Interviewer: The surface in question is a patch of helices and one connecting loop on a histidine-containing phosphotransfer protein from Fagaceae, part of a family that relays phosphate groups in cell signalling. A small binder of 84 residues covers it. These are the two starting sequences.
Target: MASSSLQQQIASMRQSLFDEGIIDRDRFIQLETMTNPDFVNIVIEAYFKDSPKAINDIENALEANPLNVTELDRCLHIFKDGNDCIGASKVITEINNIKFFCYDKDMERSKSRAALVTMQQEYIILKSKLEAYLALLRQAALAPVSMSNTNPPGQGSANGND
Starting binder: MKKLEKILKEFKKMRERLGGRASLVYIILALEYVVENPDLETLEKYLEFLEKIAEKVENEEVKEKLGEAIEELAEAVEEEKEKQ

Backbone model:
């Protein structure tokens, strides 16, 4: 009963991640269906553990004066690597925008800085929603649905011979 | 599976040197599981996973070593299929 409602919340939350474009559907399904049942959790935890430093390195590289394009490119590729692995599509889009405005001329640093801000905002949204989703999954793993302990043998739905 | 275990050790050394690369973490996680669970379903799913990482990886050293792992996994898949 409560587990049935929890499964609906899980399904709804999962679908919203895809519908809002926060996470690529095919990539995330691949992570969820690996034969190691903990795979998606371990990957996502590592992603959130490593991302703050990667984001900070991009910030520092973009603020360098003069701009070291080679160093900025290196930092962007390191962070993009993790985002590609989990399919964080909106974060990837902003990584590419930063590259475009810094590499492809006119040195539009103000546009690159704006893209960095948007990237950070999308990262925060991703983190909030994905952590909430994984928390629902952990809750479901601890509160089994319709287990035989909650449905005495031979009772079914007969008015509770308690 | 000895060759894959050697490749796994090489990835671990590469991670110590290169650091900061999420793909290395995920490759290592995948290979550790495959070495311990070499059934056909696992081999096939993890081969597919590593192939998807290889499509996006830009670091040449990682890409080359990943190619070696993919070849060994593909051989393991074929060997396991022959047991059916």
């Amino acid at each position: 009963m409560a587990s049935s409602s929890l499964q609906q919340q899980i399904a709804s939350m999962r679908q919203s991640l895809f519908d809002e474009g926060i996470i690529d559907r095919d990539r995330f399904i691949q992570l969820e269906t690996m034969t190691n049942p903990d795979f998606v959790n371990i990957v996502i935890e590592a992603y959130f553990k490593d991302s703050p430093k990667a984001i900070n390195d991009i910030e520092n590289a973009l603020e360098a004066n003069p701009l070291n394009v080679t160093e900025l490119d290196r930092c962007l590729h390191i962070f993009k690597d993790g985002n590609d692995c989990i399919g964080a599509s909106k974060v990837i889009t902003e990584i590419n925008n930063i590259k475009f405005f810094c590499y492809d001329k006119d040195m539009e640093r103000s546009k690159s800085r704006a893209a960095l801000v948007t990237m950070q905002q999308e990262y925060i949204i991703l983190k909030s929603k994905l952590e909430a989703y994984l928390a629902l999954l952990r809750q479901a793993a601890l509160a089994p649905v319709s287990m035989s302990n909650t449905n005495p043998p031979g009772q079914g739905s007969a008015n509770g011979n308690d | 599976m000895k060759k894959l275990e050697k490749i796994l050790k090489e990835f671990k050394k590469m991670r110590e040197r290169l650091g900061g690369r999420a793909s290395l973490v995920y490759i290592i996680l995948a290979l550790e599981y495959v070495v311990e669970n070499p059934d056909l379903e696992t081999l096939e799913k993890y081969l597919e996973f590593l192939e998807k990482i290889a499509e996006k990886v830009e670091n040449e050293e990682v890409k080359e070593k990943l190619g070696e792992a993919i070849e060994e996994l593909a051989e393991a898949v074929e060997e396991e299929k022959e047991k059916q």
What does the binder meet there?

Designer: A greasy centre with polar edges. On the target, Leu31, Met34, Phe39, Ile42, Val43 and Cys85 form the oily part. Thr33, Thr35 and Asn36 line one side, while acidic Asp50, Asp81 and Asp84 and basic Arg27 and Arg74 supply charge. The binder lays its second and third helices across this, plus the loop after helix 3. Everything here, shapes and rankings alike, is a computer estimate drawn from predicted interfaces; nobody has measured the binding.

Interviewer: The first round has two neighbouring mutations on helix 3: arginine in place of Lys45 and lysine in place of Tyr46. How does the pair do?

Designer: It comes out behind in the prediction, so the starting design remains the best design so far. Tyr46 originally rests on the target's Met34 and Phe39, and its side chain hydrogen-bonds to the backbone of Asn36. Lys46 keeps Met34 and reaches Thr35 and Asn36 with hydrogen bonds, but leaves Phe39. Arg45 only grazes the threonine edge, where Lys45 sat firmly against Thr33. A likely reason is that lysine has no aromatic ring to offer Phe39, though the two mutations aren't separated.

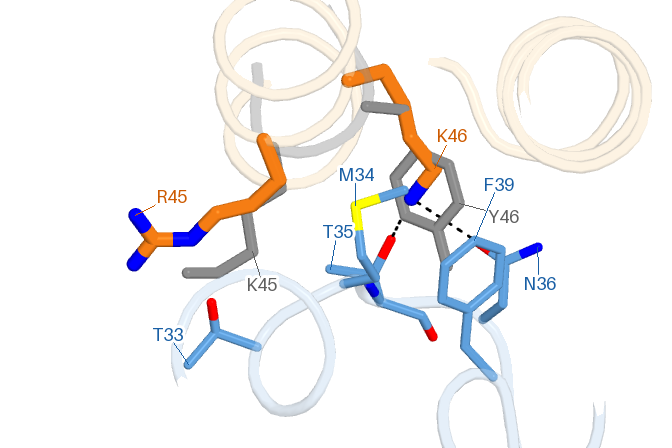
Arginine in place of Lys45 and lysine in place of Tyr46, with the old side chains in gray, the new ones in orange and the target's Thr33, Met34, Thr35, Asn36 and Phe39 in blue. These views use one predicted model apiece and draw its polar contacts as dashes; the discussion ignores those that don't recur across predictions.

Interviewer: Next come two loop positions: alanine in place of Arg21, just before helix 2, and tyrosine in place of Asn59, after helix 3. What happens?

Designer: This pair is predicted to bind more weakly, and it is set aside. Tyr59 does find something new, lying against the target's Arg74, where Asn59 had no lasting contact. Arg21 touched Ile78 and Asp81 only lightly, and Ala21 keeps just a trace of Ile78. The larger change is next door: Ala22 and Ser23 lose their backbone hydrogen bonds to Asp81, and Ser23's side chain loses its own. Those lost polar links may outweigh the tyrosine's gain.

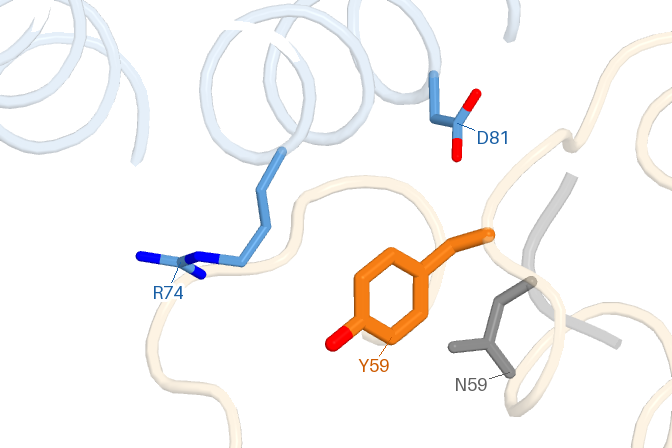
Tyrosine in place of Asn59, shown with the target's Arg74 and Asp81.

Interviewer: The third round puts phenylalanine in place of Lys52 and asparagine in place of Lys56, both on helix 3. Does the extra aromatic ring matter?

Designer: The design underperforms in silico by a wide margin, despite the ring's new contacts. Phe52 settles over Arg27, Gln30, Leu31 and Met34, where Lys52 had only brushed the first two. Asn56 swaps Lys56's place beside Asp84 for a hydrogen bond to Arg27. But the whole binder shifts, and on helix 2 Tyr33 loses its hydrogen bond to the backbone of Thr35. Perhaps the new greasy contact comes at the expense of the original fit. The starting design still stands.

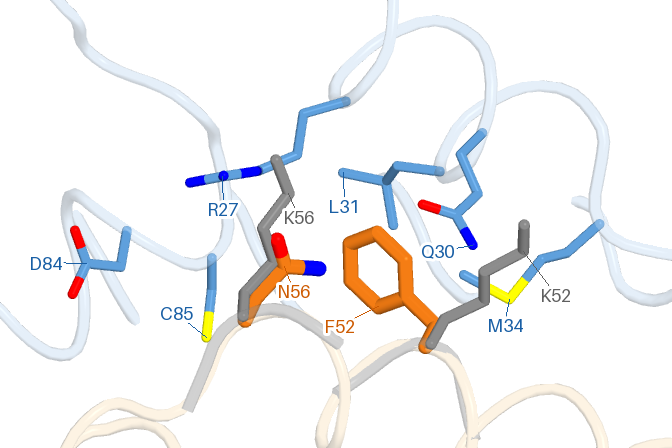
Phenylalanine in place of Lys52 and asparagine in place of Lys56, with the old binder laid onto the new pose and the target's Arg27, Gln30, Leu31, Met34, Asp84 and Cys85 drawn.

Interviewer: Helix 2 now: serine in place of Ala22, and phenylalanine in place of Leu29. Where does that land?

Designer: Level with the best design so far in the prediction, so it isn't carried forward. Phe29 covers the same two residues as Leu29, Phe39 and Ile42. At position 22, the backbone hydrogen bond moves from Asp81 to Asp50. Ser23 lets go of Asp81, while Arg15 on helix 1 gains a salt bridge with Asp50. One set of polar contacts seems to replace another.

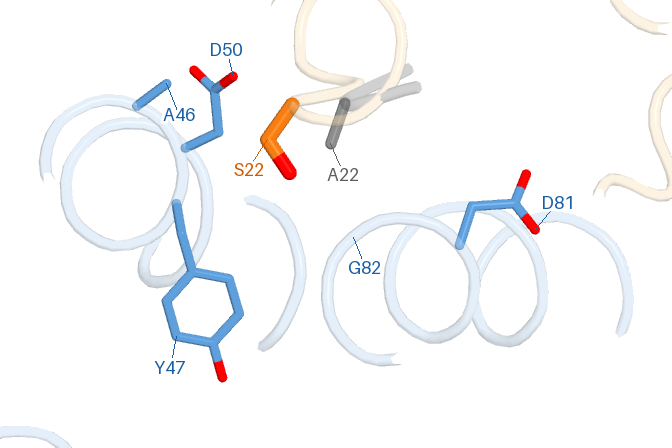
Serine in place of Ala22, shown with the target's Ala46, Tyr47, Asp50, Asp81 and Gly82.

Interviewer: Then leucine in place of Tyr33, on helix 2, with isoleucine in place of Val57 in the loop. What is the verdict?

Designer: Much weaker predicted binding, and the pair is dropped. Tyr33 lies along Thr35 and Asn36, its side chain hydrogen-bonded to the backbone of Thr35. Leu33 turns to Phe39 instead and cannot form a side-chain hydrogen bond, which plausibly hurts at this polar edge. Ile57 loses even the light touch Val57 had on Asp81, and the backbone hydrogen bonds from Ala22 and Ser23 to Asp81 go too.

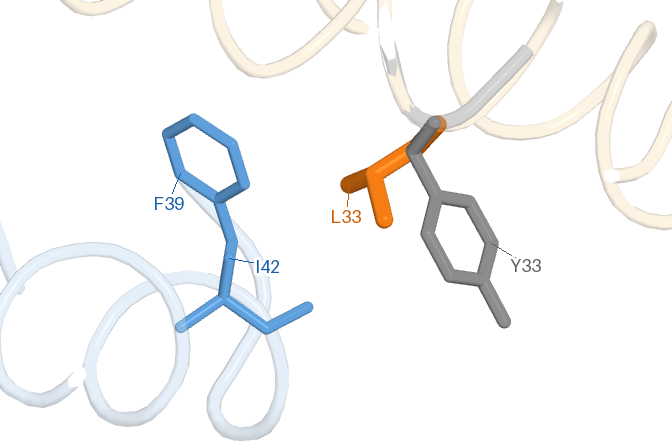
Leucine in place of Tyr33, with the old binder laid onto the new pose and the target's Phe39 and Ile42 drawn.

Interviewer: Position 33 comes up again, this time as asparagine in place of Tyr33, together with isoleucine in place of Phe49 on helix 3. Does a polar residue change the picture?

Designer: No, this one also falls far behind in the prediction. Asn33 sits against Thr35 and Phe39 without a hydrogen bond to either. Ile49 holds on to Gln30 and Met34 but gives up Leu31 and Phe39, which Phe49 had covered as well. Thr42 and Tyr46 also lose their hydrogen bonds at the loop. The smaller side chain at 49 probably leaves the oily centre less well covered, but the round can't divide the blame.

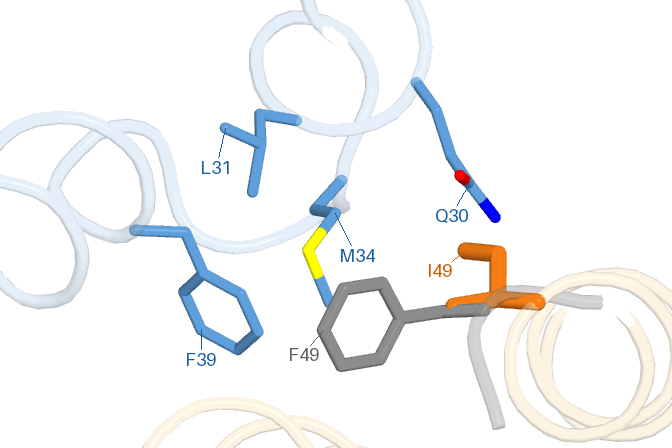
Isoleucine in place of Phe49, shown with the target's Gln30, Leu31, Met34 and Phe39.

Interviewer: Still against the starting design, the next round has isoleucine in place of Val25 and glutamine in place of Tyr26, side by side on helix 2. And the result?

Designer: Essentially a tie, so nothing changes hands. Tyr26 rests on Val43 and Cys85 and hydrogen-bonds to the backbone of Val43. Gln26 keeps both neighbours and bonds instead to Arg27 and to the backbone of Cys85. Ile25 sits more firmly on Ala46 than Val25 did. Glutamine's polar end apparently makes up for the missing ring here, although Tyr46 loses Phe39 in the same model.

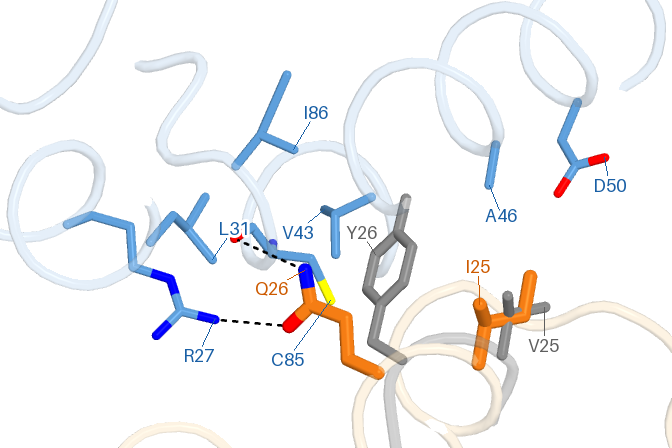
Isoleucine in place of Val25 and glutamine in place of Tyr26, shown with the target's Arg27, Leu31, Val43, Ala46, Asp50, Cys85 and Ile86.

Interviewer: Another helix 2 pair follows: tyrosine in place of Leu29 and histidine in place of Tyr33. What do the contacts say?

Designer: Very little, because the design drops far down the ranking and the model offers no placement it trusts. Leu29 had covered Phe39 and Ile42, and Tyr33 had held the Thr35 and Asn36 edge. With no reliable new contacts to compare, the cause stays open.

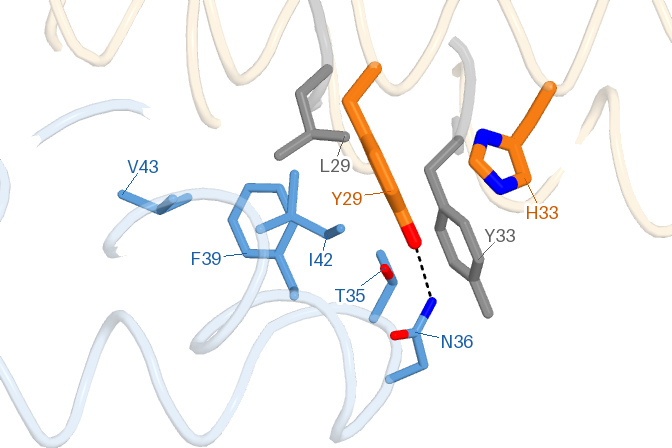
Tyrosine in place of Leu29 and histidine in place of Tyr33, shown with the target's Thr35, Asn36, Phe39, Ile42 and Val43.

Interviewer: Now arginine in place of Val25 and phenylalanine in place of Tyr33. Phenylalanine is tyrosine without the hydroxyl, so how does it compare?

Designer: It is predicted to bind far more weakly, and the starting design is kept. Arg25 gains a salt bridge with Asp50 and leans on Cys85, contacts that Val25 lacked. Phe33, however, moves to Ile42 and leaves Thr35 and Asn36, as the binder shifts and Ser23 loses its hydrogen bonds to Asp81. Without its hydroxyl, the ring can't make tyrosine's hydrogen bond, a plausible part of the loss.

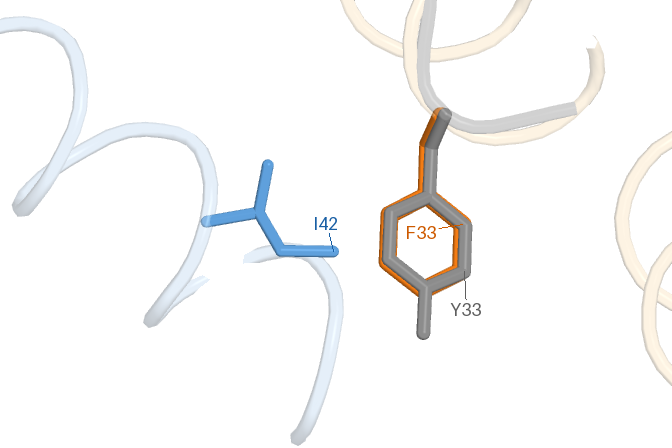
Phenylalanine in place of Tyr33, with the old binder laid onto the new pose and the target's Ile42 drawn.

Interviewer: The next round has alanine in place of Leu29 on helix 2 and serine in place of Glu58 in the loop after helix 3. Which way does it go?

Designer: This pair comes out ahead in the prediction and becomes the best design so far. Ala29 only skims Phe39 and Ile42, which Leu29 had covered properly. Ser58 stays against His77, as Glu58 did, and adds hydrogen bonds to Asp81 from both its backbone and its side chain. Small, neutral serine may suit acidic Asp81 better than negatively charged glutamate. Ala22 and Ser23 lose their bonds to Asp81, while Arg15 gains a salt bridge with Asp50. The pair shares the credit.

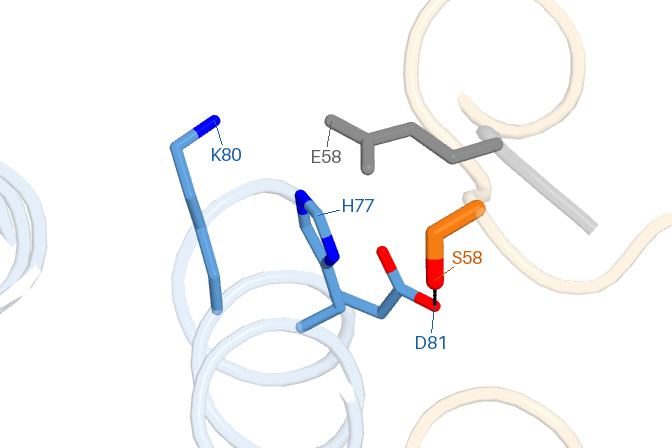
Serine in place of Glu58, shown with the target's His77, Lys80 and Asp81.

Interviewer: With Ala29 and Ser58 now in place, the next mutations are aspartate in place of Tyr33 and lysine in place of Glu36, both on helix 2. What does the prediction give?

Designer: Another gain: the new pair outperforms its parent in silico and is carried forward. Asp33 gives up Thr35 but hydrogen-bonds to Asn36 and rests against it. A short, charged side chain seems able to serve this polar edge. Lys36, like Glu36, has no lasting contact with the target, so its share is unknown. Elsewhere, Ala22's backbone bonds to Asp50 and Ala29 sits more firmly on Phe39.

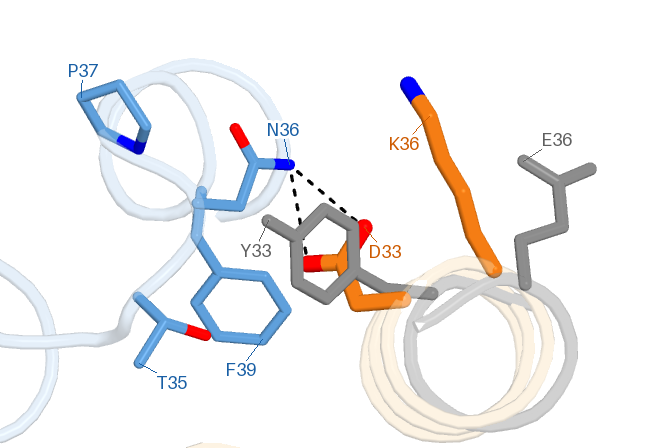
Aspartate in place of Tyr33 and lysine in place of Glu36, shown with the target's Thr35, Asn36, Pro37 and Phe39.

Interviewer: From that design, helix 3 receives leucine in place of Lys45 and arginine in place of Lys56. Is there any movement?

Designer: None to speak of; the prediction puts it on a par with its parent, which is kept. Lys45 now rests on Met34 and hydrogen-bonds to the backbone of Thr33. Leu45 keeps Met34 but loses that bond. Arg56 stays beside Asp84, as Lys56 did, though it also sits near Arg27, another positive charge. The contacts don't show why the sum comes out even.

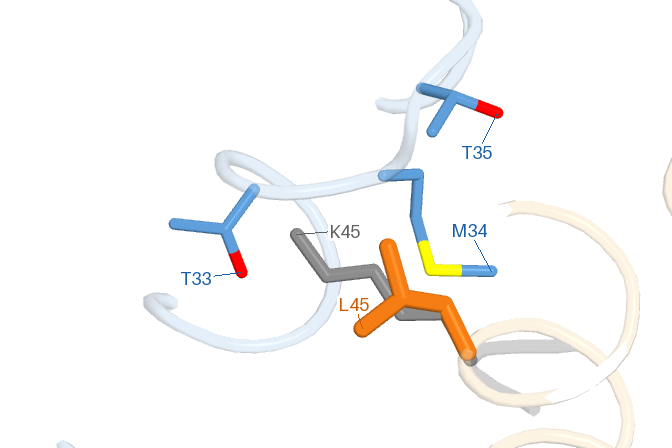
Leucine in place of Lys45, shown with the target's Thr33, Met34 and Thr35.

Interviewer: Then asparagine in place of Arg15 on helix 1, and arginine in place of Ser58 in the loop. What is the balance?

Designer: Again about equal, so Arg15 and Ser58 stay. Asn15 loses the salt bridge with Asp50 and finds no steady partner. Arg58 trades serine's bonds to Asp81 for a salt bridge with Asp73 and a hydrogen bond to His77, though it sits near the positive charge of Lys99. One salt bridge gained may offset the one lost.

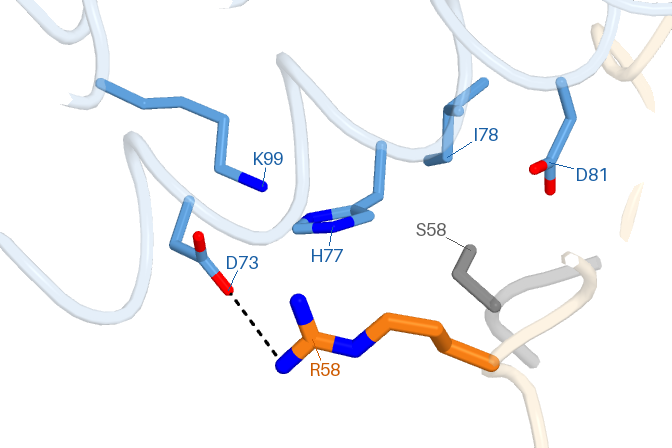
Arginine in place of Ser58, shown with the target's Asp73, His77, Ile78, Asp81 and Lys99.

Interviewer: Helix 3 returns with arginine in place of Lys45 and histidine in place of Tyr46. How does histidine fare?

Designer: Poorly: the design comes out far behind in the prediction and is dropped. Arg45 keeps the hydrogen bond to the backbone of Thr33 and touches both Thr33 and Met34, so its contacts look sound. His46 keeps Met34 but loses Phe39 and the hydrogen bond to the backbone of Asn36. The lost contacts at 46 are the likelier cause, though arginine was present both times position 46 changed.

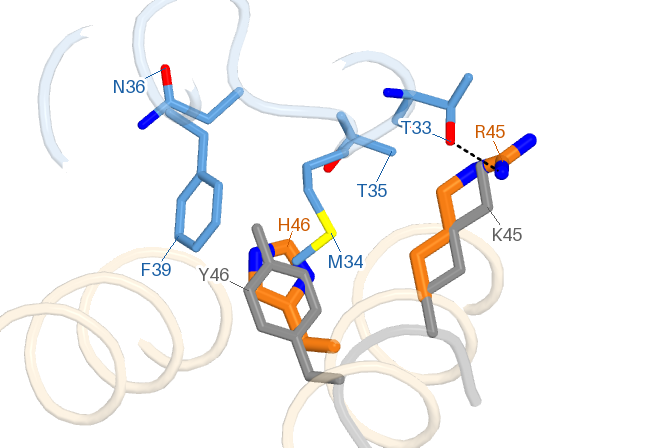
Arginine in place of Lys45 and histidine in place of Tyr46, shown with the target's Thr33, Met34, Thr35, Asn36 and Phe39.

Interviewer: The following round has lysine in place of Glu48 on helix 3 and alanine in place of Val57 in the loop. Does reversing a charge at 48 register?

Designer: Hardly; the ranking is unchanged within the prediction's resolution, and the parent is retained. Glu48 and Lys48 both make only light contact with Gln30, and Val57 and Ala57 both just reach Asp81. Positions this marginal probably have little leverage.

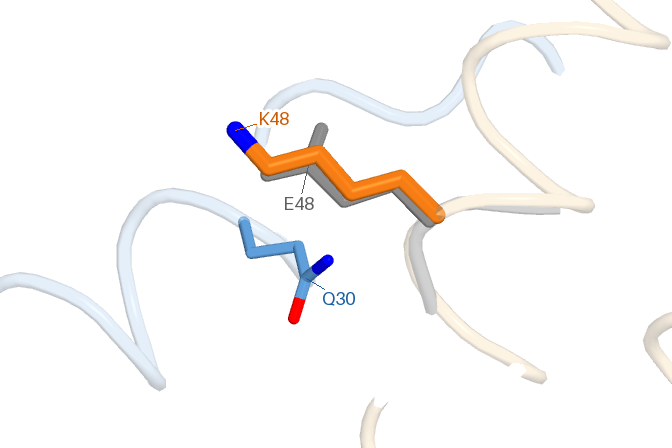
Lysine in place of Glu48, shown with the target's Gln30.

Interviewer: And glutamine in place of Phe49 with aspartate in place of Lys52, both on helix 3?

Designer: That pair underperforms in silico, so the parent design stays. Phe49 spans Gln30, Leu31, Met34, Phe39 and Cys85. Gln49 gains hydrogen bonds to Arg27 and Gln30 but keeps only Gln30 and Met34 beneath it. Asp52 forms a salt bridge with Arg27, where Lys52 merely lay alongside. The polar gains probably don't repay the lost greasy cover, and Tyr26 also loses its hydrogen bond to the backbone of Gly82.

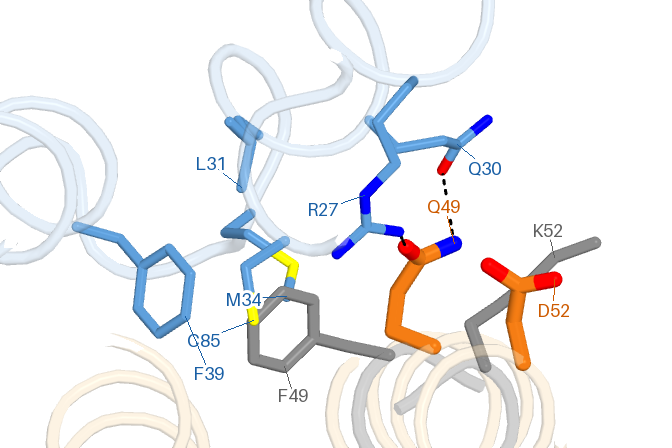
Glutamine in place of Phe49 and aspartate in place of Lys52, shown with the target's Arg27, Gln30, Leu31, Met34, Phe39 and Cys85.

Interviewer: Which design finishes on top?

Designer: The one carrying Ala29, Asp33, Lys36 and Ser58. It is predicted to bind far more tightly than the starting design, through an interface modelled with confidence.
Final binder: MKKLEKILKEFKKMRERLGGRASLVYIIAALEDVVKNPDLETLEKYLEFLEKIAEKVSNEEVKEKLGEAIEELAEAVEEEKEKQ

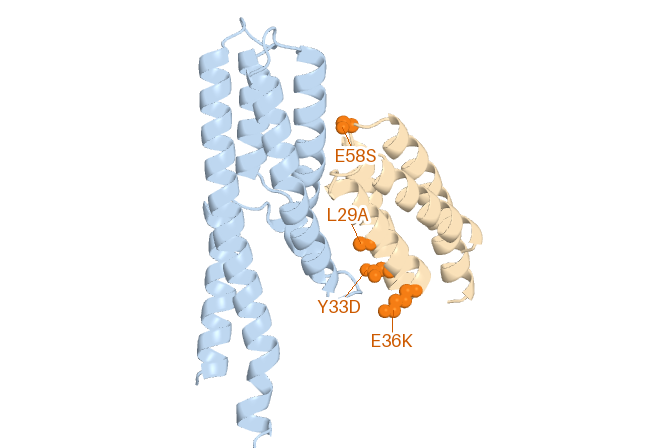
The whole final complex, with the target in pale blue, the binder in pale orange and the side chains that differ from the start as orange spheres.

Interviewer: So what does this target want from a binder?

Designer: The predictions favor a greasy core with polar contacts around it. On helix 3, they favor phenylalanine at 49, over Leu31, Met34, Phe39 and Cys85; isoleucine and glutamine both fall behind, each with a partner mutation. They favor tyrosine at 46, which joins Phe39 to the backbone of Asn36, over lysine or histidine, again with company.

At 33, facing Asn36, aspartate does best, though it arrives with Lys36. Leucine, asparagine, histidine and phenylalanine all sit in much weaker designs, so a greasy side chain there looks like something to avoid. In the loop, small, polar Ser58 suits His77 and Asp81, and arginine looks tolerable. Position 29 accepts alanine or phenylalanine, while tyrosine appears only in a failed pair.

Interviewer: And the broader caution?

Designer: New contacts alone don't promise a better prediction. Phe52 and Arg25 both gain some, yet their designs shift on the target and rank far lower. The predictions favor keeping the core and the Asn36 edge intact, and leaving freer changes to marginal places such as 48 and 57.